Mutating a Nanobody Against a Bacterial Carrier Domain-Containing Protein

Target, a carrier domain-containing protein from Bacteria (possibly one domain of it): MEELLTKVRTAFQSAFSIDPQTVTIDTVPSDVPAWDSMGHVTLASSLEQAFGLTFDVDDLMAMEDVKSICRVVQSKLGQVQRA
Starting binder, a nanobody (VHH), numbered sequentially from its first residue: QVQLQESGGGLVQAGGSLRLSCAASGNTFSIVEMGWYRQAPGKERELVASIIDEDVIEYADSVKGRFTISRDNAKNTVYLQMNSLKPEDTAVYYCAADDGLRPRRRGPGGLDFQYWGQGTQVTVSS

Structure prediction before any mutation:
């Protein structure tokens, strides 16, 4: 079973070409130079592909750090399973 | 409406262990995050630990290495294993849960979670 953070790390690697092991629950945009406003959109696209999700504007705005990304993704996965 | 029921608190000698449990009931389908906060007399409520998934866990620095949070999603129950307890761990421990239906922010002096238990007293004697 693949863990939530592991898939998020893969999305960071895909979006920013960084070592996924450097991505932790404490990681914030200032820790990742490529994670600017354009990088945020790229990262969101990588997360959508990794999880099979579609994010709206409110989801993107809530992705303030890695922990927040995990919370958004988990919430969206729960919505899909209920539908 | 989500209801949280804590259990497992009590009096323990320094160096001892306790395990807290918190069962969620009601509309639990959307609960995304569960956690534990504590409040000692005269102090502000502080995060102890929270969990979203097995590899998405946060601990306060003061409890890292001593406390372990875990979650049974089938039962919507969160546990806090507290080892190597110290007198400064004495507090009322509150279970908290968030359903993730709305974006949540950490605010100054504010609480991030929507649902709270009534609390369970943990007292660590020297």
């Amino acid at each position: 079973m693949e863990e939530l953070l592991t898939k998020v790390r893969t999305a960071f690697q895909s979006a920013f070409s960084i070592d996924p092991q450097t991505v932790t629950i404490d990681t914030v945009p200032s820790d990742v130079p490529a994670w600017d406003s354009m990088g945020h959109v790229t990262l969101a696209s990588s997360l959508e592909q990794a999880f099979g999700l579609t994010f709206d504007v409110d989801d993107l705005m809530a992705m303030e750090d890695v922990k927040s990304i995990c919370r958004v993704v988990q919430s969206k996965l729960g919505q899909v399973q209920r539908a | 409406q989500v209801q949280l029921q804590e259990s497992g608190g009590g009096l323990v000698q320094a160096g001892g262990s306790l395990r807290l449990s918190c069962a969620a009931s009601g509309n639990t389908f959307s609960i995304v995050e569960m956690g534990w906060y504590r409040q000692a007399p005269g102090k502000e409520r502080e995060l102890v630990a929270s969990i979203i998934d097995e590899d998405v866990i946060e601990y306060a620095d003061s409890v890292k290495g001593r406390f372990t949070i875990s979650r049974d999603n089938a039962k919507n129950t969160v546990y806090l294993q507290m080892n190597s307890l110290k007198p400064e761990d004495t507090a009322v421990y509150y279970c908290a849960a968030d359903d993730g239906l709305r974006p949540r922010r950490r605010g100054p002096g504010g609480l991030d979670f929507q649902y709270w238990g009534q609390g369970t007293q943990v007292t660590v004697s020297s």

Both the structures and the verdicts on binding below were computed from models, not measured at the bench, so each one is a prediction.

1. The first candidate changed three residues of the starting nanobody: Ile52Leu in CDR2, and Pro103Leu and Arg106Ser in CDR3. It was expected to be a much weaker binder than the start, which remained the running best. Ile52 had packed against Lys67, Arg71 and Gln74 on a target helix, Pro103 had only grazed Ala62, and Arg106 had sat near Lys67, positive beside positive. The variant's pose was too uncertain to read its new contacts. Removing the Arg106 charge should, if anything, have eased repulsion, so the old contacts don't explain the size of the drop.

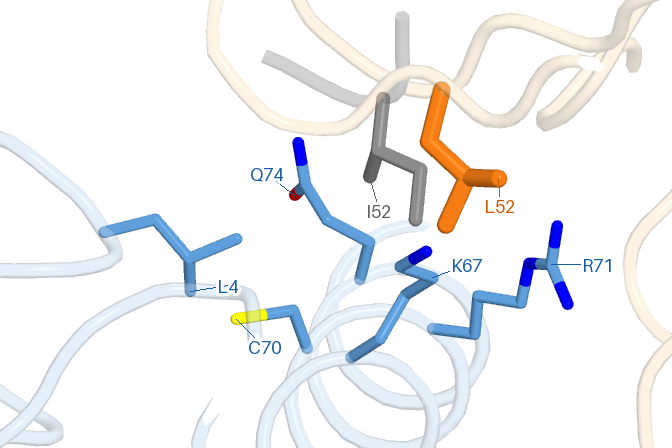
Close-up of Ile52Leu, with the old side chain in gray, the new one in orange and target residues Lys67, Arg71 and Gln74 among those in blue. Only one of the repeated predictions is pictured each time, with dashes for its possible hydrogen bonds; the text goes by what most predictions agree on, which may be fewer bonds.

2. Next came three CDR2 mutations, Ser50Glu, Asp55Arg and Glu58Trp. Together they were predicted to impair binding severely, and the start stayed the running best. In the start, Ser50 hydrogen-bonded to Lys67, Glu58 formed a salt bridge with the same lysine, and the Asp55 side chain hydrogen-bonded to the backbone of Leu4, Leu5 and Thr6. The new arrangement could not be modelled with confidence. One likely problem is that tryptophan has no charge to pair with Lys67, but the three effects can't be separated.

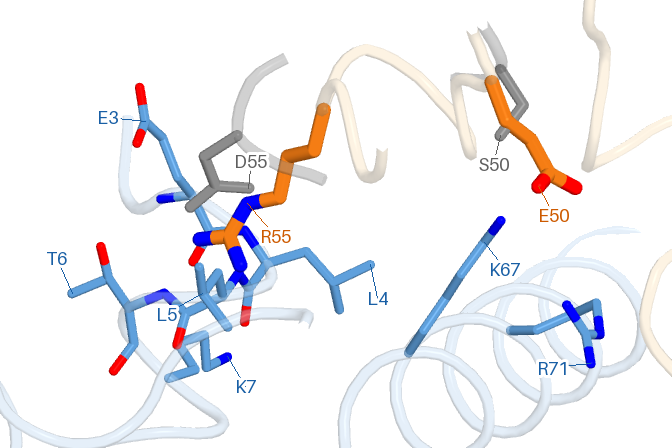
Close-up of Asp55Arg and Ser50Glu, the variant laid onto the earlier design's pose, near target residues Glu3, Leu4, Leu5 and Lys67.

3. A single CDR1 mutation followed, Met34Thr. This candidate was expected to be a weaker binder than the running best, which was unchanged. Met34 had made no steady contact with the target, and the variant's own interface was not reliably resolved. Threonine is smaller and more polar than methionine, but the contacts give no direct explanation for the loss.

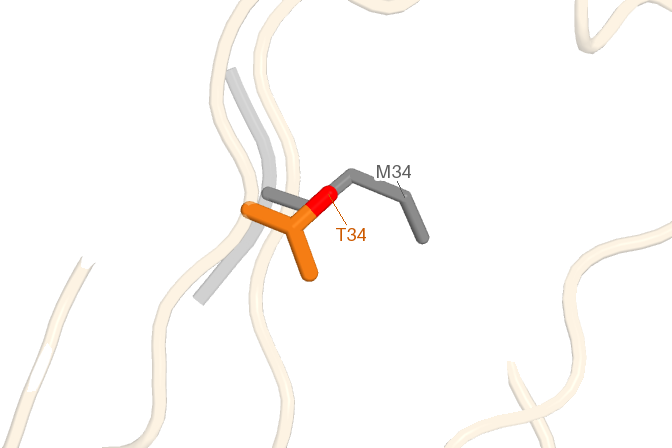
Close-up of Met34Thr, with no target residue close enough to be drawn.

4. Phe29Ser, also in CDR1, was tested alone. It was predicted to leave binding about the same, and it was not carried forward. Phe29 had packed on Arg82, near the target's C-terminal end; Ser29 instead reached Arg82 through a backbone hydrogen bond. Elsewhere, the backbone hydrogen bond from Gly100 to Ser75 disappeared, and the binder's Arg104 came close to the target's Arg71, a like-charge pairing. The large aromatic ring was probably contributing little here.

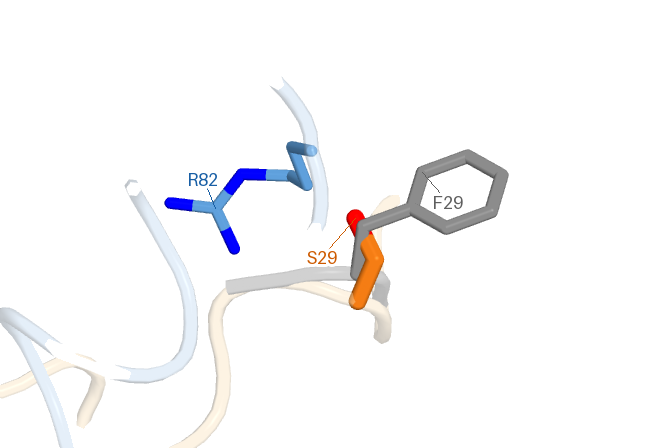
Close-up of Phe29Ser beside target residue Arg82.

5. In CDR2, Glu58Asp shortened an acidic side chain without removing its charge. Binding was again predicted to be much the same, and the start remained the running best. Asp58 kept the salt bridge with Lys67 and also packed on Ile25, though it now lay near Asp26, another negative charge. Preserving the acid probably explains why so little changed.

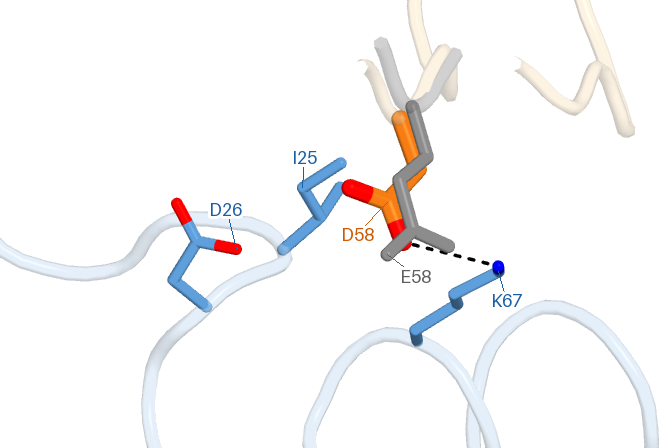
Close-up of Glu58Asp with target residues Ile25, Asp26 and Lys67.

6. Four mutations were then combined on the start: Met34Val in CDR1, Asp53Asn and Glu58Asp in CDR2, and Asp99Leu in CDR3. The candidate was expected to be a much weaker binder, so none was kept. Asp53 had packed on Leu4 and hydrogen-bonded to its backbone, while Met34 and Asp99 had made no steady target contact. Glu58Asp had changed little by itself, which points towards the other three or their combination. With no dependable pose, the contacts can't say which.

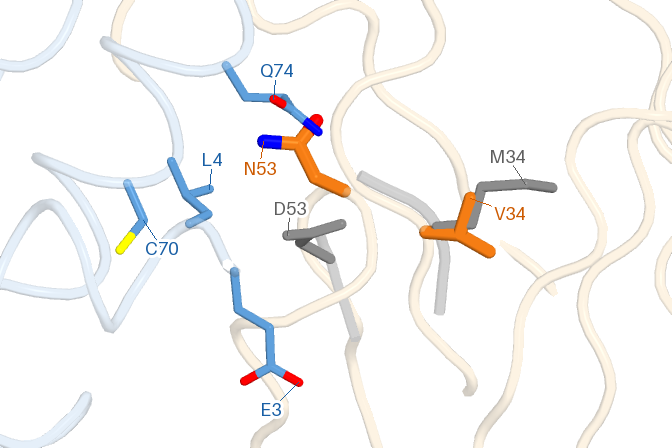
Close-up of Asp53Asn and Met34Val, the variant laid onto the earlier design's pose, near target residues Glu3, Leu4, Cys70 and Gln74.

7. Another group fell entirely in CDR2: Ile52Leu, Asp55Lys, Ile57Trp and Glu58Val. It was predicted to impair binding greatly, leaving the start as the running best. Ile57 had made only slight contact with Ile25, whereas Ile52, Asp55 and Glu58 had all been well engaged. The model did not settle on a trustworthy interface for the variant. Valine cannot form the salt bridge that Glu58 made with Lys67, a plausible part of the loss, but not one this group isolates.

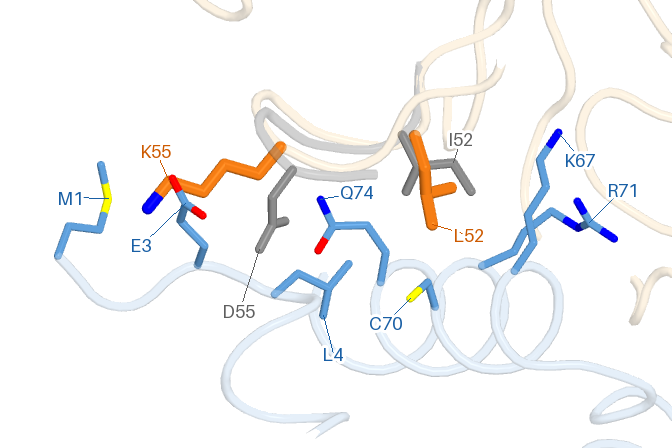
Close-up of Asp55Lys and Ile52Leu, the variant laid onto the earlier design's pose, near target residues Glu3, Leu4, Lys67 and Arg71.

8. Glu33Val in CDR1 was joined by Ile52Met and Ile57Lys in CDR2. Compared with the running best, still the start, this candidate was expected to be a far weaker binder. Glu33 had bridged to both Lys67 and Arg71, two positive residues on the target helix, and Ile52 had packed over the same region. The replacement contacts remained unclear. Valine's lack of charge at position 33 probably hurt, although the other two mutations may share the blame.

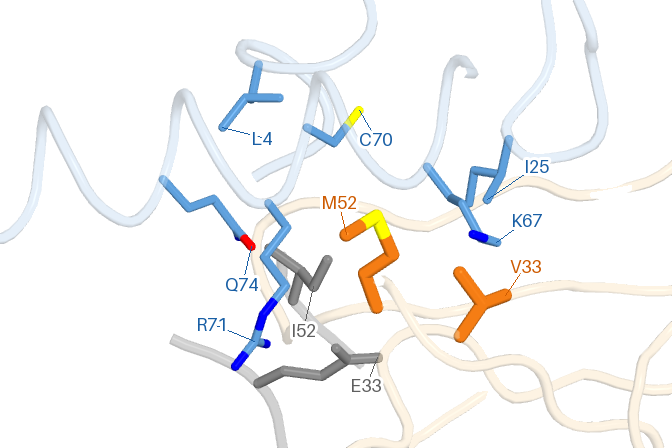
Close-up of Ile52Met and Glu33Val with target residues Lys67, Arg71 and Gln74 among those drawn.

9. Three more CDR2 mutations, Asp55Trp, Val56Asn and Glu58Ser, were made together on the start. Binding was predicted to be severely impaired, and the running best did not change. Val56 had packed among Leu4, Leu5, Ile25 and Cys70, a largely greasy patch, while Asp55 and Glu58 had supplied the polar contacts already described. No interpretable pose emerged. Asparagine is a poor match for greasy neighbors, but its share of the loss is unknown.

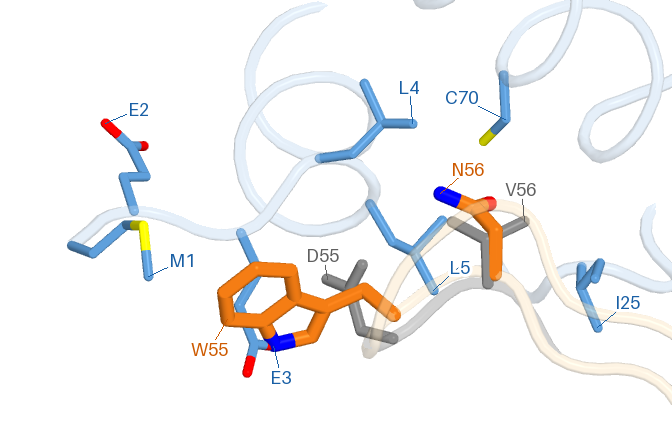
Close-up of Asp55Trp and Val56Asn, the variant laid onto the earlier design's pose, near target residues Leu4, Leu5, Ile25 and Cys70.

10. Phe29Ser and Met34Thr in CDR1, Asp53Asn in CDR2 and Leu101Tyr in CDR3 were combined on the start. The candidate was expected to be a stronger binder; it became the running best, and all four mutations were carried forward. Leu101 had made no steady contact, but Tyr101 hydrogen-bonded to Asp59 and packed on Ala62, Arg71, Val72 and Ser75. Asn53 packed on Met1 and Leu4. Some contacts were lost, including the Asp55 hydrogen bond to the Thr6 backbone and the Gly100 backbone hydrogen bond to Ser75. Tyrosine's aromatic ring and polar hydroxyl offer a plausible reason for the gain, but the group doesn't isolate it.

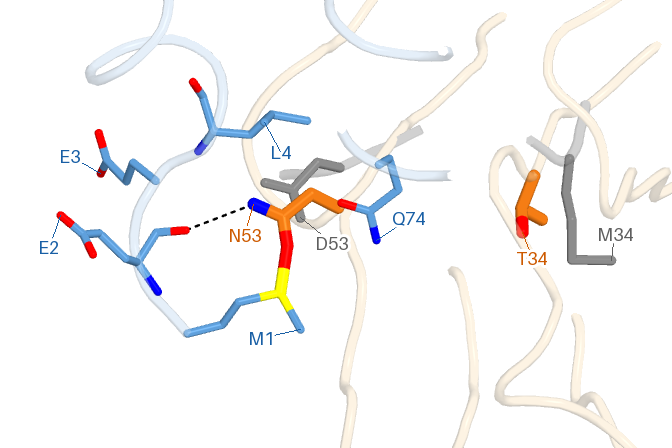
Close-up of Asp53Asn and Met34Thr with target residues Met1, Glu2, Glu3, Leu4 and Gln74.

11. On this new background, Gln114Arg changed one residue of CDR3. It was predicted to improve binding, so Arg114 joined the running best. Neither glutamine nor arginine made a steady contact with the target, and the hydrogen bond from Ser50 to Lys67 was actually lost. The contacts therefore leave the improvement unexplained.

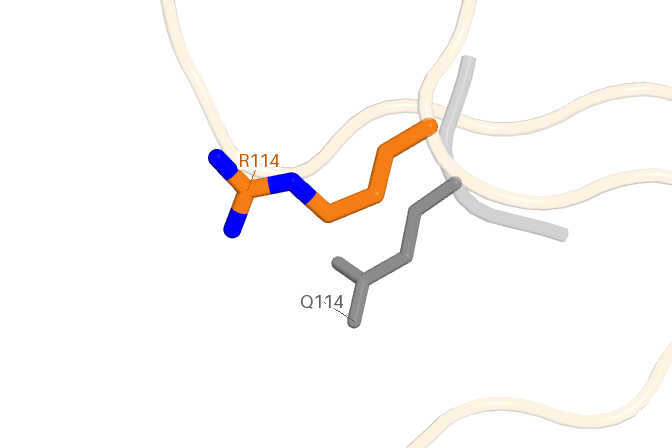
Close-up of Gln114Arg, with no target residue close enough to be drawn.

12. Three positions were returned to their starting residues: Asn53Asp, Tyr101Leu and Arg114Gln. This candidate was expected to be a weaker binder than the running best, which kept Asn53, Tyr101 and Arg114. Asn53 had hydrogen-bonded to the Met1 backbone and packed on Met1 and Leu4; Asp53 turned to Leu4 alone. Leu101 lost every steady contact that Tyr101 had made. Ser50 regained its hydrogen bond to Lys67, evidently without making up the difference. The missing tyrosine contacts are a reasonable suspect, but three changes were reversed at once.

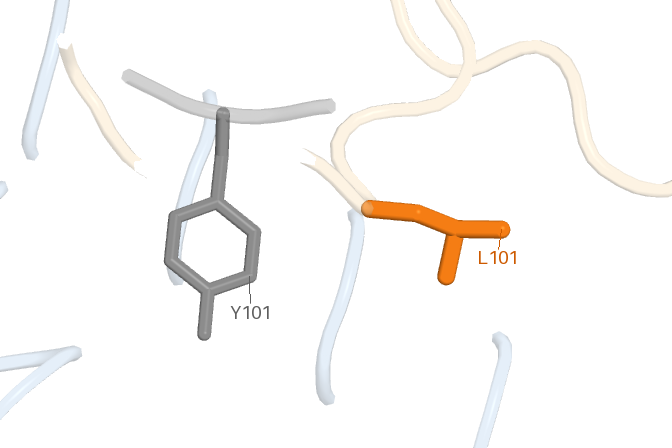
Close-up of Tyr101Leu, the old binder laid onto the new pose, with no target residue close enough to be drawn.

13. Ser29Phe and Thr34Met in CDR1 were combined with Asp55Glu in CDR2 and Tyr101Leu in CDR3. Binding was predicted to be greatly impaired, and the running best stood. In that design, Asp55 packed on Glu2, Glu3 and Leu4 and hydrogen-bonded to the backbone of Leu4 and Leu5. Glutamate keeps the negative charge but is longer, so it may not fit the same spot. The uncertain pose can't test that idea, and Tyr101 was removed as well.

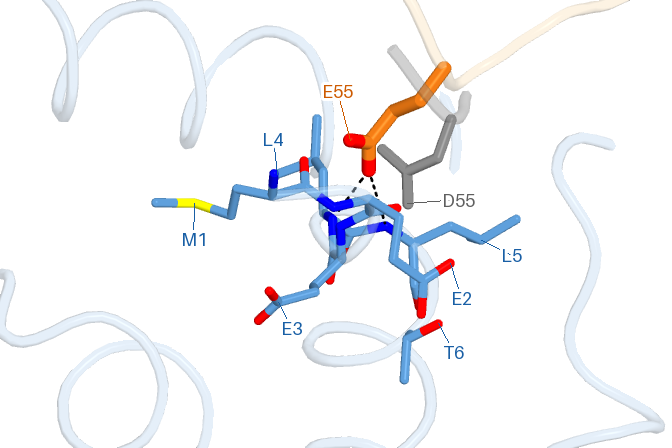
Close-up of Asp55Glu with target residues Glu2, Glu3, Leu4 and Leu5 among those drawn.

14. The next group was Ile31Asn in CDR1, Asn53Ser and Ile57Leu in CDR2, and Asp98Gly in CDR3. The candidate was expected to be a much weaker binder and was set aside. Asp98 had formed a salt bridge with Arg71, and Asn53 had contacted Met1 and Leu4, while Ile31 and Ile57 had touched the target only lightly. The interface of the variant stayed unresolved. Glycine has no side chain to replace the Asp98 salt bridge, a likely but unproven contributor.

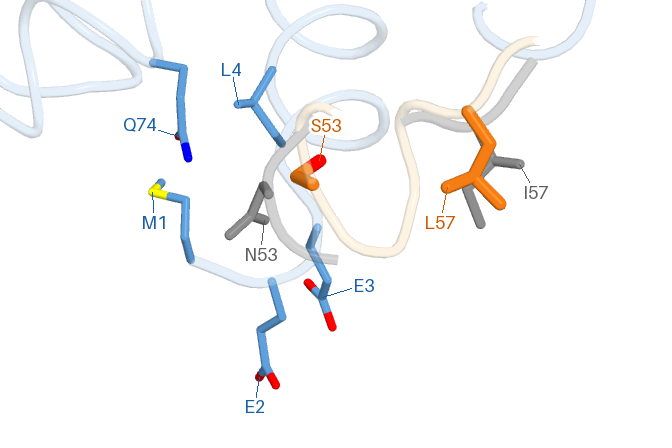
Close-up of Asn53Ser and Ile57Leu with target residues Met1, Glu2, Glu3, Leu4 and Gln74.

15. Asp55Leu in CDR2 was tested by itself. It was predicted to impair binding severely, and Asp55 stayed in the running best. Since nothing else changed, this result belongs to position 55. The aspartate side chain had hydrogen-bonded to the backbone of Leu4 and Leu5. Leucine's side chain cannot form hydrogen bonds, which probably accounts for much of the loss, even though the variant's own contacts could not be read.

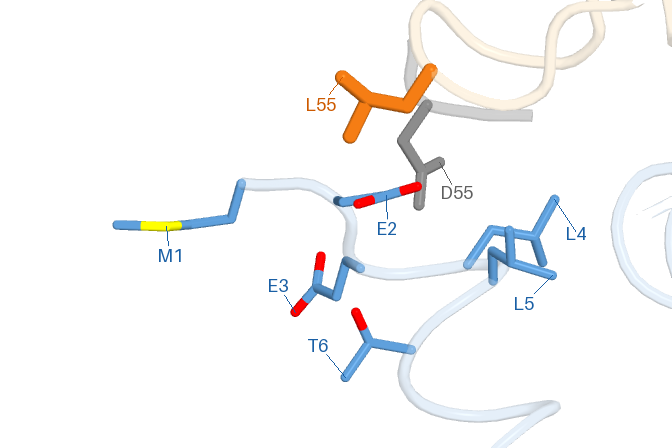
Close-up of Asp55Leu with target residues Glu2, Glu3, Leu4 and Leu5 among those drawn.

16. Ser29Tyr in CDR1 was paired with Asp55Arg and Val56Tyr in CDR2. Against the running best, which was retained, the candidate was expected to be a far weaker binder. Ser29 had contacted Arg82, and Val56 had packed on Leu4, Leu5 and Cys70. How the replacements would sit remained unclear. Arginine reverses the charge at position 55, which alone could be costly, but the bulkier Tyr56 may also have contributed.

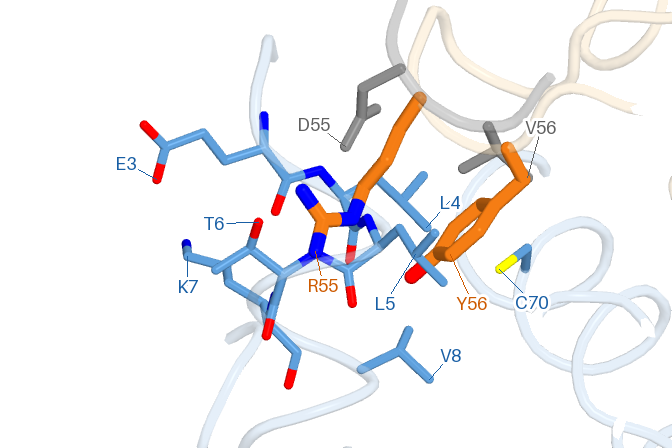
Close-up of Val56Tyr and Asp55Arg, the variant laid onto the earlier design's pose, near target residues Leu4, Leu5, Thr6 and Cys70.

17. Ser30Arg and Thr34Tyr in CDR1, Val56Ile in CDR2 and Tyr101Leu in CDR3 made up the next candidate. It was predicted to impair binding severely, so the running best was unchanged. Ser30 had only skimmed Arg82 and Thr34 had made no steady contact. Val56 and Tyr101 had been more firmly engaged. Isoleucine is still greasy but larger than valine, while leucine lacks tyrosine's hydroxyl and aromatic ring. The loss of Tyr101 may have mattered most, though the unsettled pose offers no confirmation.

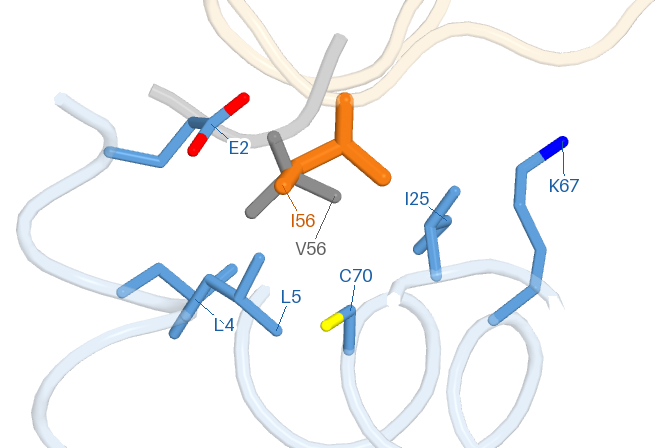
Close-up of Val56Ile with target residues Leu4, Leu5, Ile25 and Cys70 among those drawn.

18. Ser30Gly in CDR1 was combined with Ile57Leu and Glu58Asp in CDR2. The candidate was expected to be a stronger binder than the running best, and it took that place with all three mutations. Asp58 kept the salt bridge with Lys67 and the packing on Ile25, and now packed on Lys67 too, despite lying near the negative Asp26. Leu57 still made only light contact with Ile25, and Gly30 made none. Ser50 regained its hydrogen bond to Lys67, while Ser29 lost its contacts with Arg82. A shorter acid may suit the space beside Lys67, but the gain can't be assigned to one mutation.

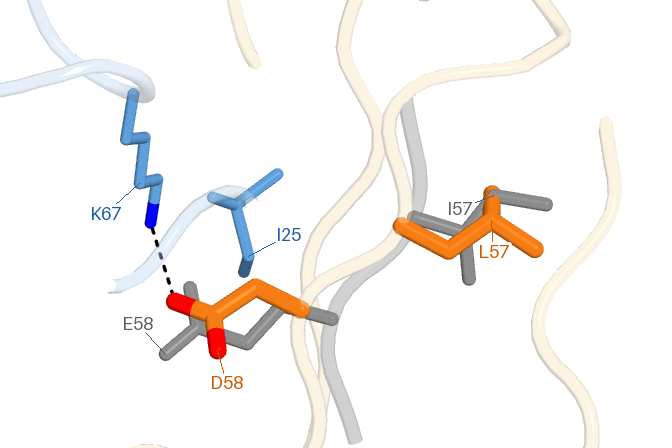
Close-up of Glu58Asp and Ile57Leu with target residues Ile25 and Lys67.

19. Ser50Gly, Ile52Tyr and Asp55Asn in CDR2 were joined by Tyr101Leu in CDR3. Binding was predicted to be severely impaired relative to the running best, so none was adopted. All four original residues had made steady contacts: Ser50 with Lys67, Ile52 with Lys67, Cys70, Arg71 and Gln74, Asp55 with the Leu3–Leu5 stretch's neighbors Glu3, Leu4 and Leu5, and Tyr101 with Asp59 and the residues around it. No reliable replacement interface appeared. Glycine has no side chain with which to hydrogen-bond to Lys67, but this was only one of several possible losses.

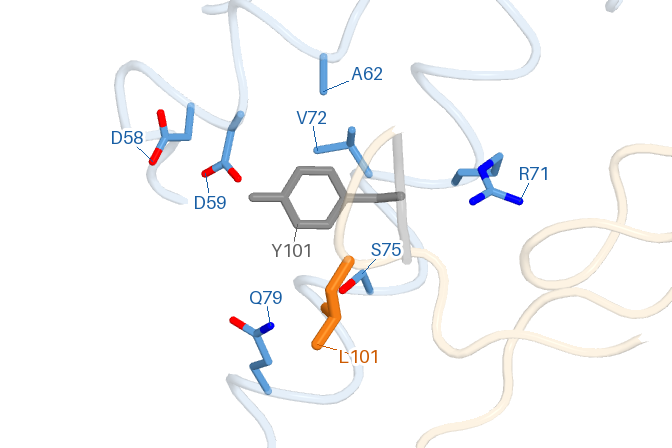
Close-up of Tyr101Leu, the variant laid onto the earlier design's pose, near target residues Asp59, Ala62, Arg71 and Val72.

The overall best was candidate 18, expected to be a much stronger binder than the starting nanobody, although its modelled interface is only moderately certain. It carries Phe29Ser, Ser30Gly, Met34Thr, Asp53Asn, Ile57Leu, Glu58Asp, Leu101Tyr and Gln114Arg.

Final sequence: QVQLQESGGGLVQAGGSLRLSCAASGNTSGIVETGWYRQAPGKERELVASIINEDVLDYADSVKGRFTISRDNAKNTVYLQMNSLKPEDTAVYYCAADDGYRPRRRGPGGLDFRYWGQGTQVTVSS

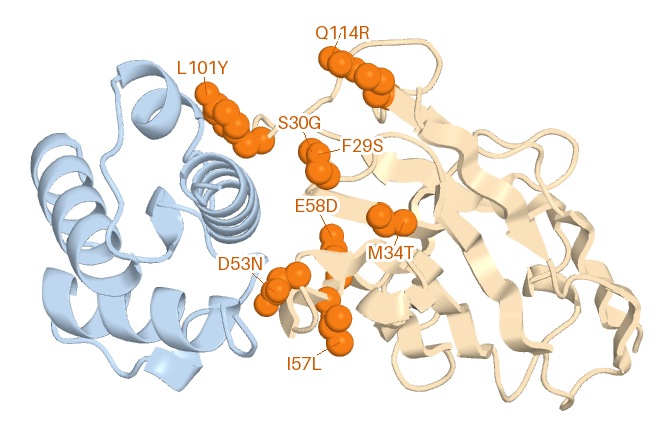
The whole final complex, with the target in pale blue, the binder in pale orange and the side chains that differ from the start as orange spheres.

What this target appears to want is a set of acidic side chains facing its positive helix, with greasy and polar contacts around them. The predictions favor aspartate at position 55 most clearly: leucine alone was costly there, and every group that replaced Asp55 also fared much worse. They also favor an acid at position 58 to pair with Lys67; aspartate and glutamate performed alike in the start. Glu33, facing Lys67 and Arg71, and Asp98, facing Arg71, look worth keeping, though each was changed only within a group.

Ile52 and Val56 supply greasy contacts, and every group that altered either was predicted to bind much more weakly. Tyrosine at position 101 is favored for its contacts around Asp59 and Val72, since it arrived with a gain and each group that removed it lost ground. Asn53 is a more tentative preference, because it appeared in both stronger and weaker groups. Ser50 can help by hydrogen-bonding to Lys67, but that bond came and went among the better designs.

The predictions advise against losing the acids at 55 and 58, or putting positive charge at 55. They also urge caution away from the contacts: Met34Thr looked harmful alone yet sat within a stronger group, and Arg114 helped without touching the target.